# Shaping an antibody against an archaeal PINc protein

The surface this antibody covers runs across several helices of the target and onto neighbouring strands and loops. It combines hydrophobic side chains with many acidic and basic ones. The target is an archaeal nucleotide-binding PINc protein, possibly a single domain of it, and the binder is an antibody Fv.

Target sequence: MDIVVDANILFSALIKDDHIRGLLLFIKHKIYVPEFILDEINKYKEEIIKRGNISEEEFKEVFNEILENSKINIVPKEDFESYIGKAREISPDLKDIHYFALALKLNCPICSDDKDFKRQDKVKILKTSEVDIY

Starting heavy and light chains: VH: QVQLQHSGGGLEQPGGSLRISCAASGFNFSIYRFSWVRQAPGKGLQWVSTISSTGDSEHYADSVRGRFTVSRDTSKNMVYLQMNSLRVEDTALYYCVKQKNVRDFWGQGTLVTVSS VL: DIQMTQSPATLSVSPGETVTLSCRASQSVDYRWAWYRHKAGQAPMILVSGFPFFVSGAPARFSGSGYGTEFTLTITSLQSEDFAVYYCLQSKNAPQTFGQGTKVEVK

Predicted structure:
């Protein structure tokens, strides 16, 4: 089963949340994130480094480890941009439209612990506690 | 070891056709998108086309749209550029570029010469 | 199409110097820019991008800055391999477009 992961899930793994990092590295499903994740990481880099109490070099190393996992795929915007219009209609927050557009293209759930994602019924939202690990 | 091996370059006449190829090895082919980039003699770099990792999305520079077709064959780890209705200005060194995110790897290129 | 304009066109400098190259886009490309070094007889090499955490393998002497329409590449302590042509690229809108190039040559 394919699954789209929101930015906060990836951020948790980057700040060394062992539970979330274990989820991302060992889940059997293919993990997808939209290219927009790059903008989110740029925007919040300093906060992630501070919260994780890590160096910039350690942040880069952890991110590269997670990114090179064959299960995690960053999808270029051009591969799902035809779904942006539909995503704008259903996304509760405009900042999340890229995650919804990718999930609509892939016809798969979004993994997020953010309650706002559930304020629509077109895309299934799974909490981290609900994702099948095996 | 990551490799992008080029083939299919050569000399062709205006109005002719040529297919150039890029054979990929040493990495998981299926998760990368690929681009063709060319450099004409004495000119800078020009992006030519891109094909998505799944092959369901293709993009072309205006100068080649309708004449060139990019494709990929995952079973053979091959990327192709079919060049039809060739023009003298298509003379260039053509690079195959594998891309994931902002990371890329460039082949050494293959020369295509279009002249009478 | 988004036009990328580089300056200067040519720069004559000595090894060990620090230089800054500039690129301007005709419209905003957000963070979707990159700088490449192209040495004769070799494939272009990506040096820096608007997403710096994702570029690896480039020497630390290369740094980039910018958002929107203005971008720079700074090279500290130029090495012999840095005398080459440099290109900026935008990848926000298809078709992707390169700048016209900046030649960095030995003085």
């Amino acid at each position: 089963m394919d699954i789209v992961v929101d930015a906060n899930i990836l951020f948790s793994a980057l700040i060394k949340d062992d539970h979330i990092r274990g989820l991302l590295l060992f889940i059997k499903h293919k993990i997808y994130v939209p290219e927009f994740i790059l903008d989110e990481i740029n925007k919040y880099k300093e906060e992630i480094i501070k919260r994780g109490n890590i160096s910039e070099e350690e942040f880069k190393e952890v991110f590269n480890e997670i990114l090179e996992n064959s299960k995690i795929n960053i999808v270029p915007k051009e591969d799902f941009e035809s779904y942006i219009g539909k995503a704008r209609e259903i996304s509760p927050d405009l900042k999340d439209i890229h995650y919804f557009a990718l999930a609509l293209k892939l016809n798969c759930p979004i993994c997020s612990d953010d309650k706002d994602f559930k304020r629509q019924d077109k895309v299934k939202i799974l909490k981290t506690s609900e994702v099948d690990i095996y | 070891q990551v490799q992008l091996q080029h083939s299919g370059g050569g000399l062709e006449q205006p109005g002719g056709s040529l297919r150039i190829s890029c054979a990929a090895s040493g990495f998981n082919f299926s998760i990368y998108r690929f681009s063709w980039v060319r450099q004409a003699p004495g000119k800078g770099l020009q992006w030519v086309s891109t094909i998505s990792s799944t092959g369901d999305s293709e993009h072309y520079a205006d100068s080649v749209r309708g004449r060139f077709t990019v494709s990929r064959d995952t079973s053979k780890n091959m990327v192709y550029l079919q060049m039809n209705s060739l023009r003298v200005e298509d003379t260039a060194l053509y690079y195959c570029v594998k891309q994931k995110n902002v990371r890329d790897f460039w082949g050494q290129g293959t020369l295509v010469t279009v002249s009478s | 199409d988004i036009q990328m304009t580089q300056s200067p066109a040519t720069l004559s400098v000595s090894p060990g110097e620090t230089v800054t190259l500039s690129c301007r886009a005709s419209q905003s490309v957000d963070y979707r820019w990159a700088w490449y070094r192209h040495k004769a007889g070799q494939a272009p090499m990506i040096l820096v991008s608007g997403f710096p955490f994702f570029v690896s393998g480039a020497p630390a002497r290369f740094s980039g800055s910018g958002y929107g329409t203005e971008f720079t590449l700074t090279i500290t302590s130029l090495q012999s391999e840095d005398f080459a042509v440099y290109y900026c690229l935008q990848s926000k809108n298809a078709p992707q477009t390169f700048g016209q190039g900046t030649k960095v040559e030995v003085k």

All structures here are computed, and every outcome comes from comparing modelled interfaces rather than from measurement. Residues are numbered sequentially along each chain, not by an antibody scheme. Each round applies one or more swaps to the running best, initially the starting design.

## The CDR-L2 and CDR-H2 loops

Round 1 makes the light-chain swap G50D, and the modelled complex appears less stable than the running best. G50 has no steady target contact, and the variant has no reliable pose, so its contacts cannot explain the result. Glycine may matter here for its small size or backbone flexibility, both of which aspartate gives up.

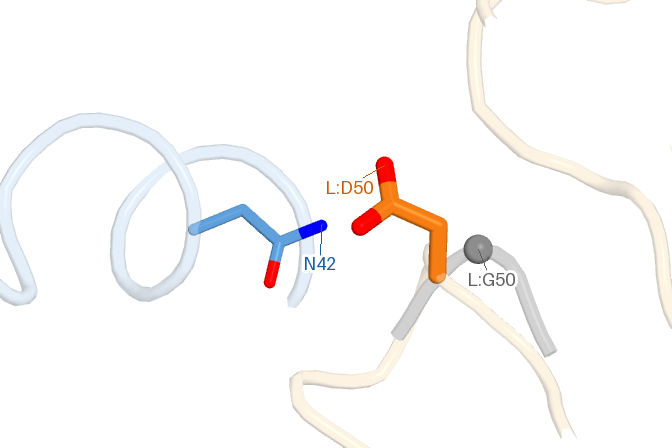
Light-chain G50D laid onto the earlier design's pose near target N42, with the old side chain gray, the new one orange and target residues blue. The close-ups each come from a single predicted structure, whose polar contacts are dashed; the discussion ignores those that don't recur across predictions.

Round 2 tries light-chain F53V+S56T, and predicted affinity worsens sharply. F53 rests against target I41, N42, K45 and F59, while S56 makes no consistent contact. The variant cannot be placed with confidence. Shrinking a broad aromatic ring to valine plausibly leaves this partly hydrophobic patch uncovered, although the two swaps cannot be judged separately.

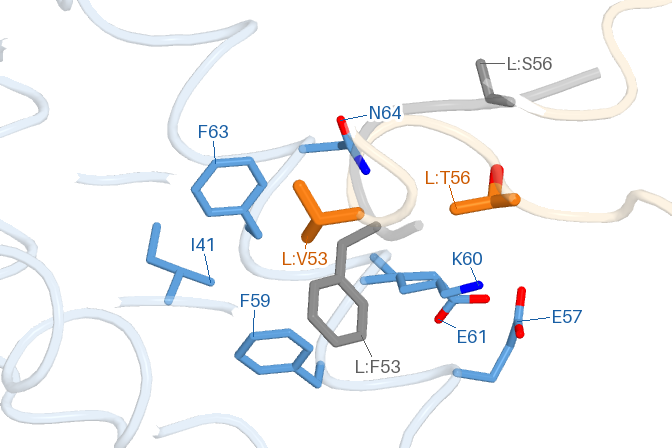
Light-chain F53V+S56T with target I41, F59, K60, F63 and N64.

In round 3, the binder with heavy-chain S52N+D56E is a weaker predicted hit than the running best. S52 only grazes target D79, whereas D56 forms a salt bridge with target K105. Glutamate keeps the charge but reaches farther, and asparagine is bulkier than serine. Either could disturb the fit, and the pose is too uncertain to say which.

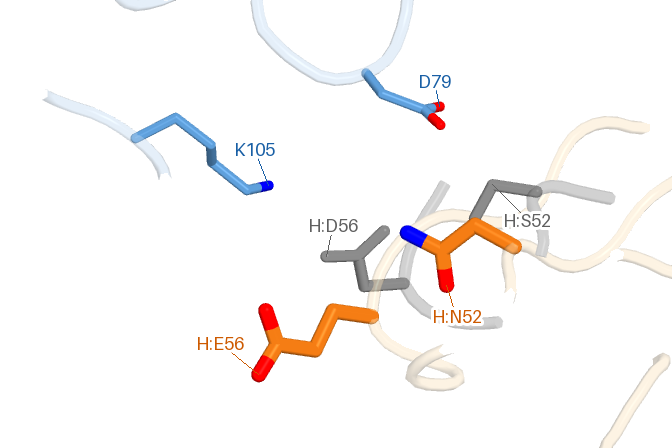
Heavy-chain S52N+D56E with target D79 and K105.

Round 4 pairs heavy-chain S57Y with light-chain F54Y, and the prediction is a large setback. S57 brushes target E78 and D79, and F54 lies against target F63 and L67. No dependable pose emerges. A ring may crowd the acidic pair, or a hydroxyl may sit poorly on the hydrophobic pair, but neither idea is tested alone.

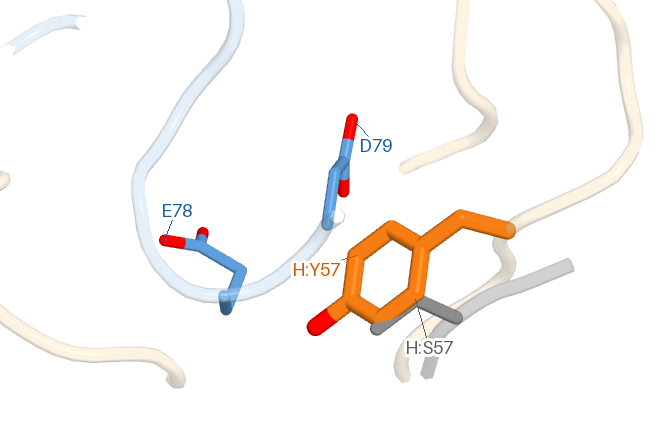
Heavy-chain S57Y with target E78 and D79.

## The charged contacts and the helical face

Round 5 introduces light-chain R32K, and the computed complex looks less stable than the running best. R32 leans on target E35 and forms salt bridges with both E35 and D39. Lysine keeps only the bridge to E35, and heavy-chain R33 also loses its packing on target P76. Arginine's broad guanidinium group can probably span these carboxylates in a way that lysine's compact amine cannot.

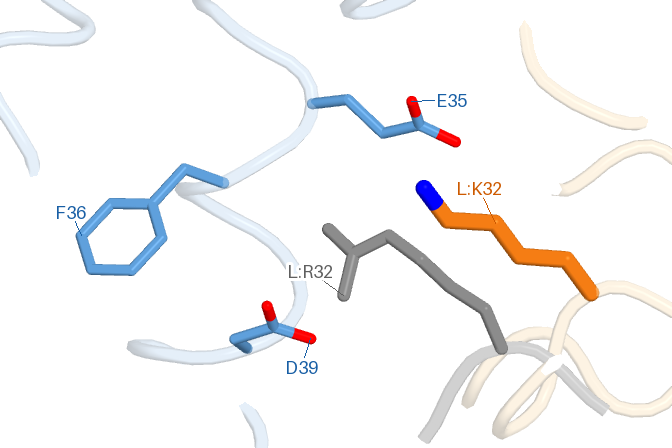
Light-chain R32K with target E35, F36 and D39.

Round 6 combines heavy-chain D56I with light-chain F54W, and predicted affinity falls steeply. Isoleucine cannot reproduce the D56 salt bridge to target K105, and tryptophan needs more room than F54 occupies against target F63 and L67. With two swaps and no trustworthy pose, both remain possible causes.

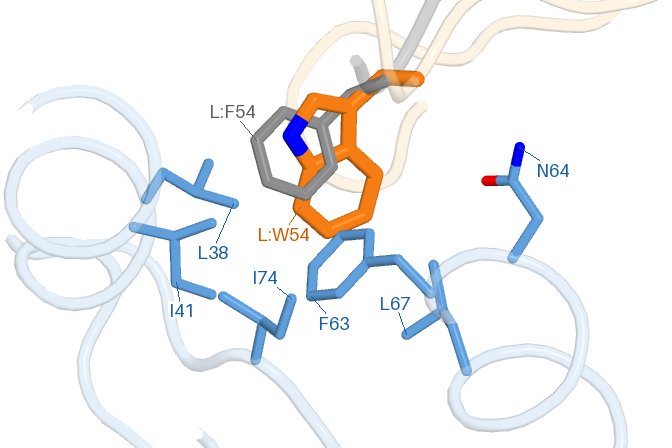
Light-chain F54W with target L38, I41, F63, N64, L67 and I74.

Round 7 gives the binder heavy-chain R33Q, making it a much weaker predicted hit. R33, in CDR-H1, lies along target P76 and pairs with the charge of target E78. Glutamine is shorter and neutral, and the variant has no convincing pose. The starting design seems to depend on arginine's reach, its charge or both.

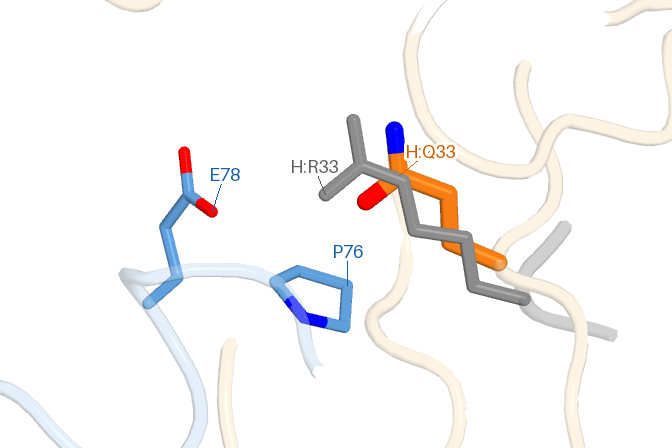
Heavy-chain R33Q with target P76 and E78.

## Across the light-chain loops

Round 8 tests light-chain S91Y, and the computed result is a large improvement. Neither serine nor tyrosine at this CDR-L3 position touches the target steadily, and the contacts that change belong to the other chain. Heavy-chain N28 gains a hydrogen bond to the backbone of target S70, and heavy-chain S53 gains one to target N73. Heavy-chain K100 replaces its neighbour N101 against target I74.

The effect therefore looks indirect: the ring may fill space within the antibody and adjust how its loops meet the target. S91Y is carried forward in the new running best.

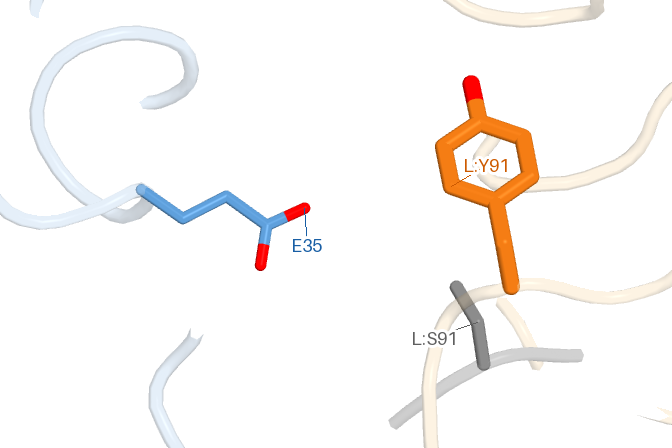
Light-chain S91Y with target E35.

Round 9 applies light-chain R32K to this new background, and the modelled complex appears far less stable. Lysine again holds target E35 and lets go of D39. Heavy-chain N28 and I31 also lose target S70, and heavy-chain K100 loses a hydrogen bond to the backbone of target N69. Seeing the same bridge vanish in both backgrounds supports the inference that positive charge alone is not enough here.

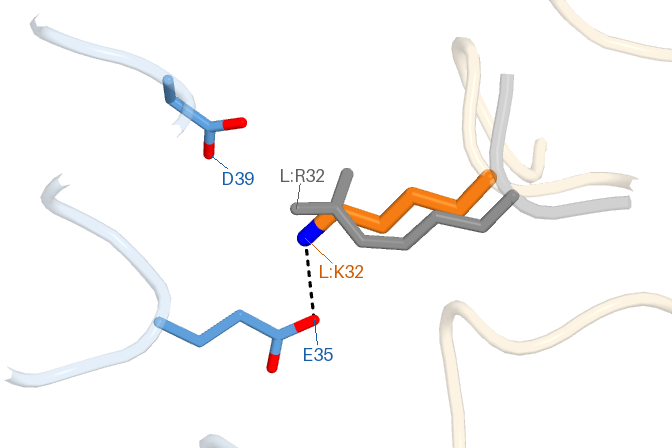
Light-chain R32K with target E35 and D39.

Round 10 makes light-chain F53I, and predicted affinity drops markedly. In the running best, F53 contacts target K45, F59 and F63, and its backbone hydrogen-bonds to target N64. Isoleucine keeps all of these except K45.

Farther away, heavy-chain N28 and I31 lose target S70, and the bridge from heavy-chain R33 to target E78 breaks. New packing, including light-chain F51 on target N42 and F54 on target L38, does not make up the difference. A branched side chain may seat the whole antibody differently from a flat ring, which would also fit round 2.

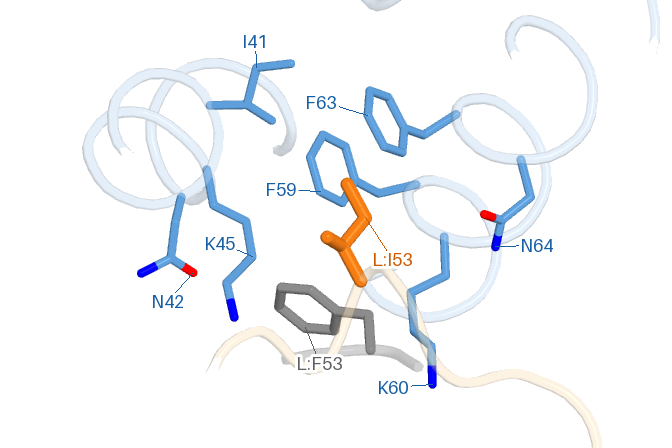
Light-chain F53I with target I41, N42, K45, F59, F63 and N64.

In round 11, the binder with light-chain Y31L+A94V is a stronger predicted hit than the running best. Y31 hydrogen-bonds to target D39, while leucine gives that up and only skims target N42. Position 94 sits against target E78 as either alanine or valine. Light-chain F54 gains packing on target L38 and F63, although heavy-chain contacts to target S70 and N69 disappear.

Better seating of F54 on the hydrophobic patch may outweigh the lost hydrogen bonds. Neither swap can be credited alone, and both are carried forward.

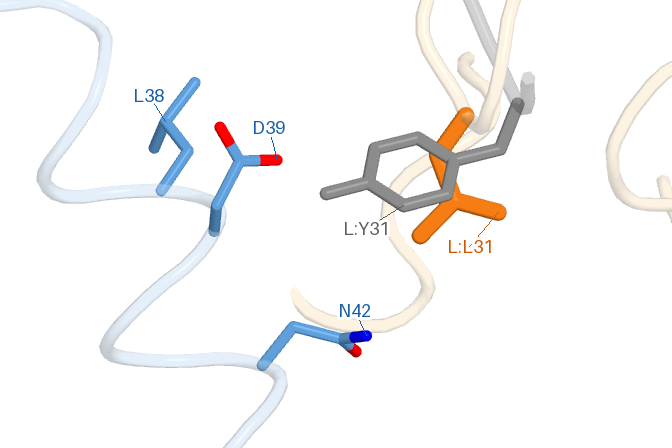
Light-chain Y31L with target L38, D39 and N42.

## CDR-H2 at the edge of the site

Round 12 tries heavy-chain S52H, and the prediction is a setback. Serine has only a glancing contact with target D79, whereas histidine presses against target P76, E78 and D79. Heavy-chain T54 and S57 gain hydrogen bonds to D79, but S57 loses its bond to target K105 and heavy-chain H59 loses its bond to D79. The larger residue seems to rearrange a polar network that suits serine, so touching more of the target brings no benefit.

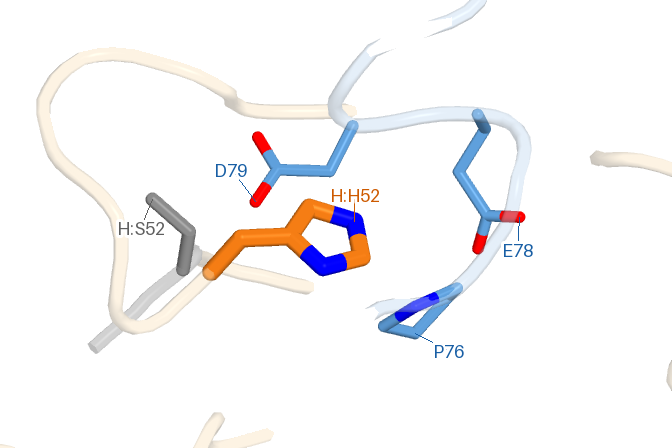
Heavy-chain S52H with target P76, E78 and D79.

Round 13 introduces heavy-chain T54I, and the modelled complex appears more stable than the running best. Threonine has no lasting target contact, while isoleucine packs against target Y32, on a strand. Both side chains branch close to the backbone, so the swap probably preserves the loop's shape while offering the aromatic ring a hydrophobic partner. T54I joins the running best.

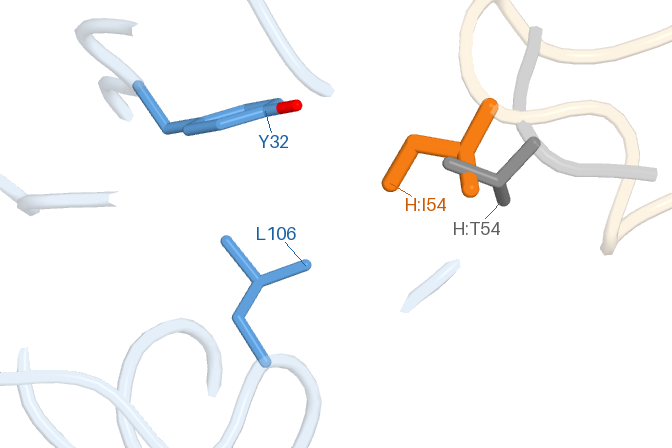
Heavy-chain T54I with target Y32 and L106.

## CDR-L2 along the target helices

Round 14 tests light-chain V55D, and predicted affinity worsens. The backbone of V55 hydrogen-bonds to target K60, and with aspartate that bond moves to target N64. Heavy-chain I31, S53 and K100 lose their contacts with target K71, N73 and I74, respectively. Gains elsewhere include heavy-chain N101 on target I74 and a bridge from heavy-chain R33 to target D79. A negative charge may be unwelcome near target E61, shifting the antibody enough to disturb distant contacts.

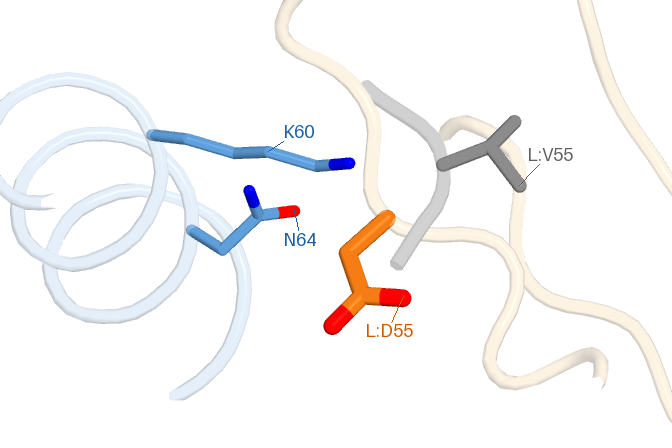
Light-chain V55D with target K60 and N64.

Round 15 gives the binder light-chain F53Y, and it is a weaker predicted hit. Tyrosine keeps the packing of F53 against target I41, N42, F59 and F63, and adds a hydrogen bond to the backbone of N42. These contacts do not explain the decline. One possibility is that burying the hydroxyl costs more than its new bond repays.

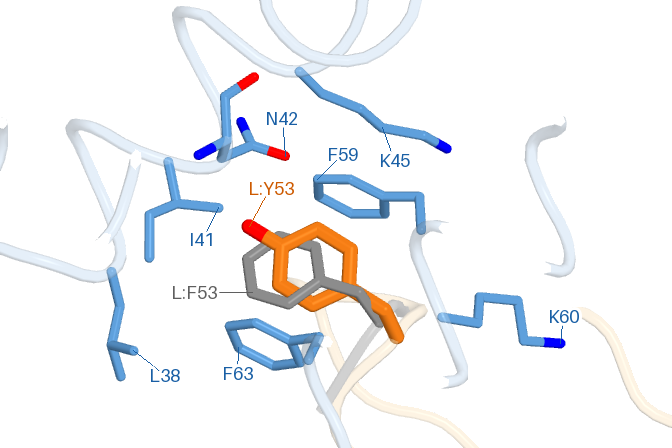
Light-chain F53Y with target I41, N42, F59 and F63.

Round 16 makes light-chain V55W, and the computed change is roughly neutral. Tryptophan spreads over target K60, E61 and N64, and the backbone hydrogen bond again moves from K60 to N64. Light-chain F53 gains target L38, but light-chain F51 loses target N42, and both light-chain F54 and heavy-chain K100 lose target I74. Gains and losses seem to cancel, and the running best keeps valine. Since aspartate moves the same bond, its poorer outcome probably reflects more than that shift.

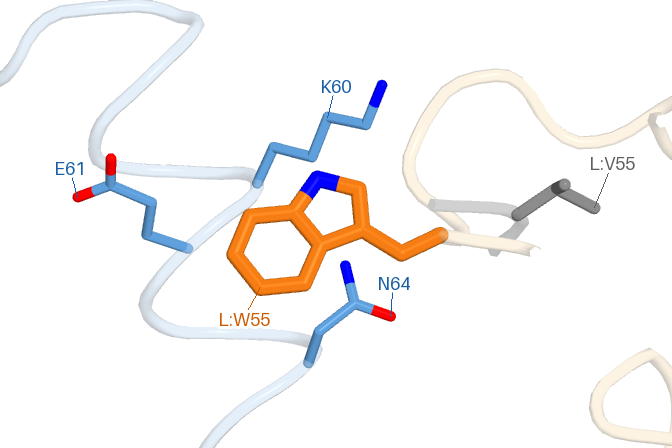
Light-chain V55W with target K60, E61 and N64.

## What this target wants from a binder

The best design overall comes from round 13 and carries heavy-chain T54I with light-chain Y31L+S91Y+A94V. It is predicted to bind far better than the starting design, and its interface is modelled with confidence.

Final heavy and light chains: VH: QVQLQHSGGGLEQPGGSLRISCAASGFNFSIYRFSWVRQAPGKGLQWVSTISSIGDSEHYADSVRGRFTVSRDTSKNMVYLQMNSLRVEDTALYYCVKQKNVRDFWGQGTLVTVSS VL: DIQMTQSPATLSVSPGETVTLSCRASQSVDLRWAWYRHKAGQAPMILVSGFPFFVSGAPARFSGSGYGTEFTLTITSLQSEDFAVYYCLQYKNVPQTFGQGTKVEVK

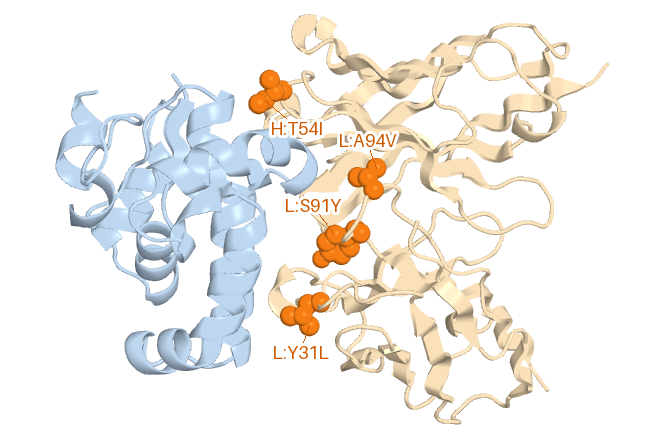
The whole final complex, with the target pale blue, the binder pale orange and side chains that differ from the start as orange spheres.

On the helical face, the predictions favor aromatic packing from CDR-L2. Light-chain F51 covers target L38, D39 and N42, F53 covers target I41, N42, F59 and F63, and F54 covers target L38, F63, L67 and I74. Phenylalanine outperforms both isoleucine and tyrosine at position 53. The evidence at position 54 is less direct, because its replacements come only with other swaps.

Around that patch, the predictions favor matched charges with the right reach. Light-chain R32 spans target E35 and D39, heavy-chain R103 meets target E68, and heavy-chain D56 meets target K105. Heavy-chain R33 matters in the starting design, though it is not among the main final contacts. Heavy-chain I31, S53 and K100 hold the target stretch from K71 to I74, while heavy-chain S57 and H59 engage target E78, D79 and K105.

The favored additions are a hydrophobic side chain at heavy-chain 54 facing target Y32, a tyrosine at light-chain 91 that appears to act indirectly, and light-chain L31 and V94 as a pair. The predictions argue against lysine at light-chain 32, aspartate at light-chain 50 or 55, and added bulk at heavy-chain 52. They favor a new contact mainly when it leaves the surrounding ones in place.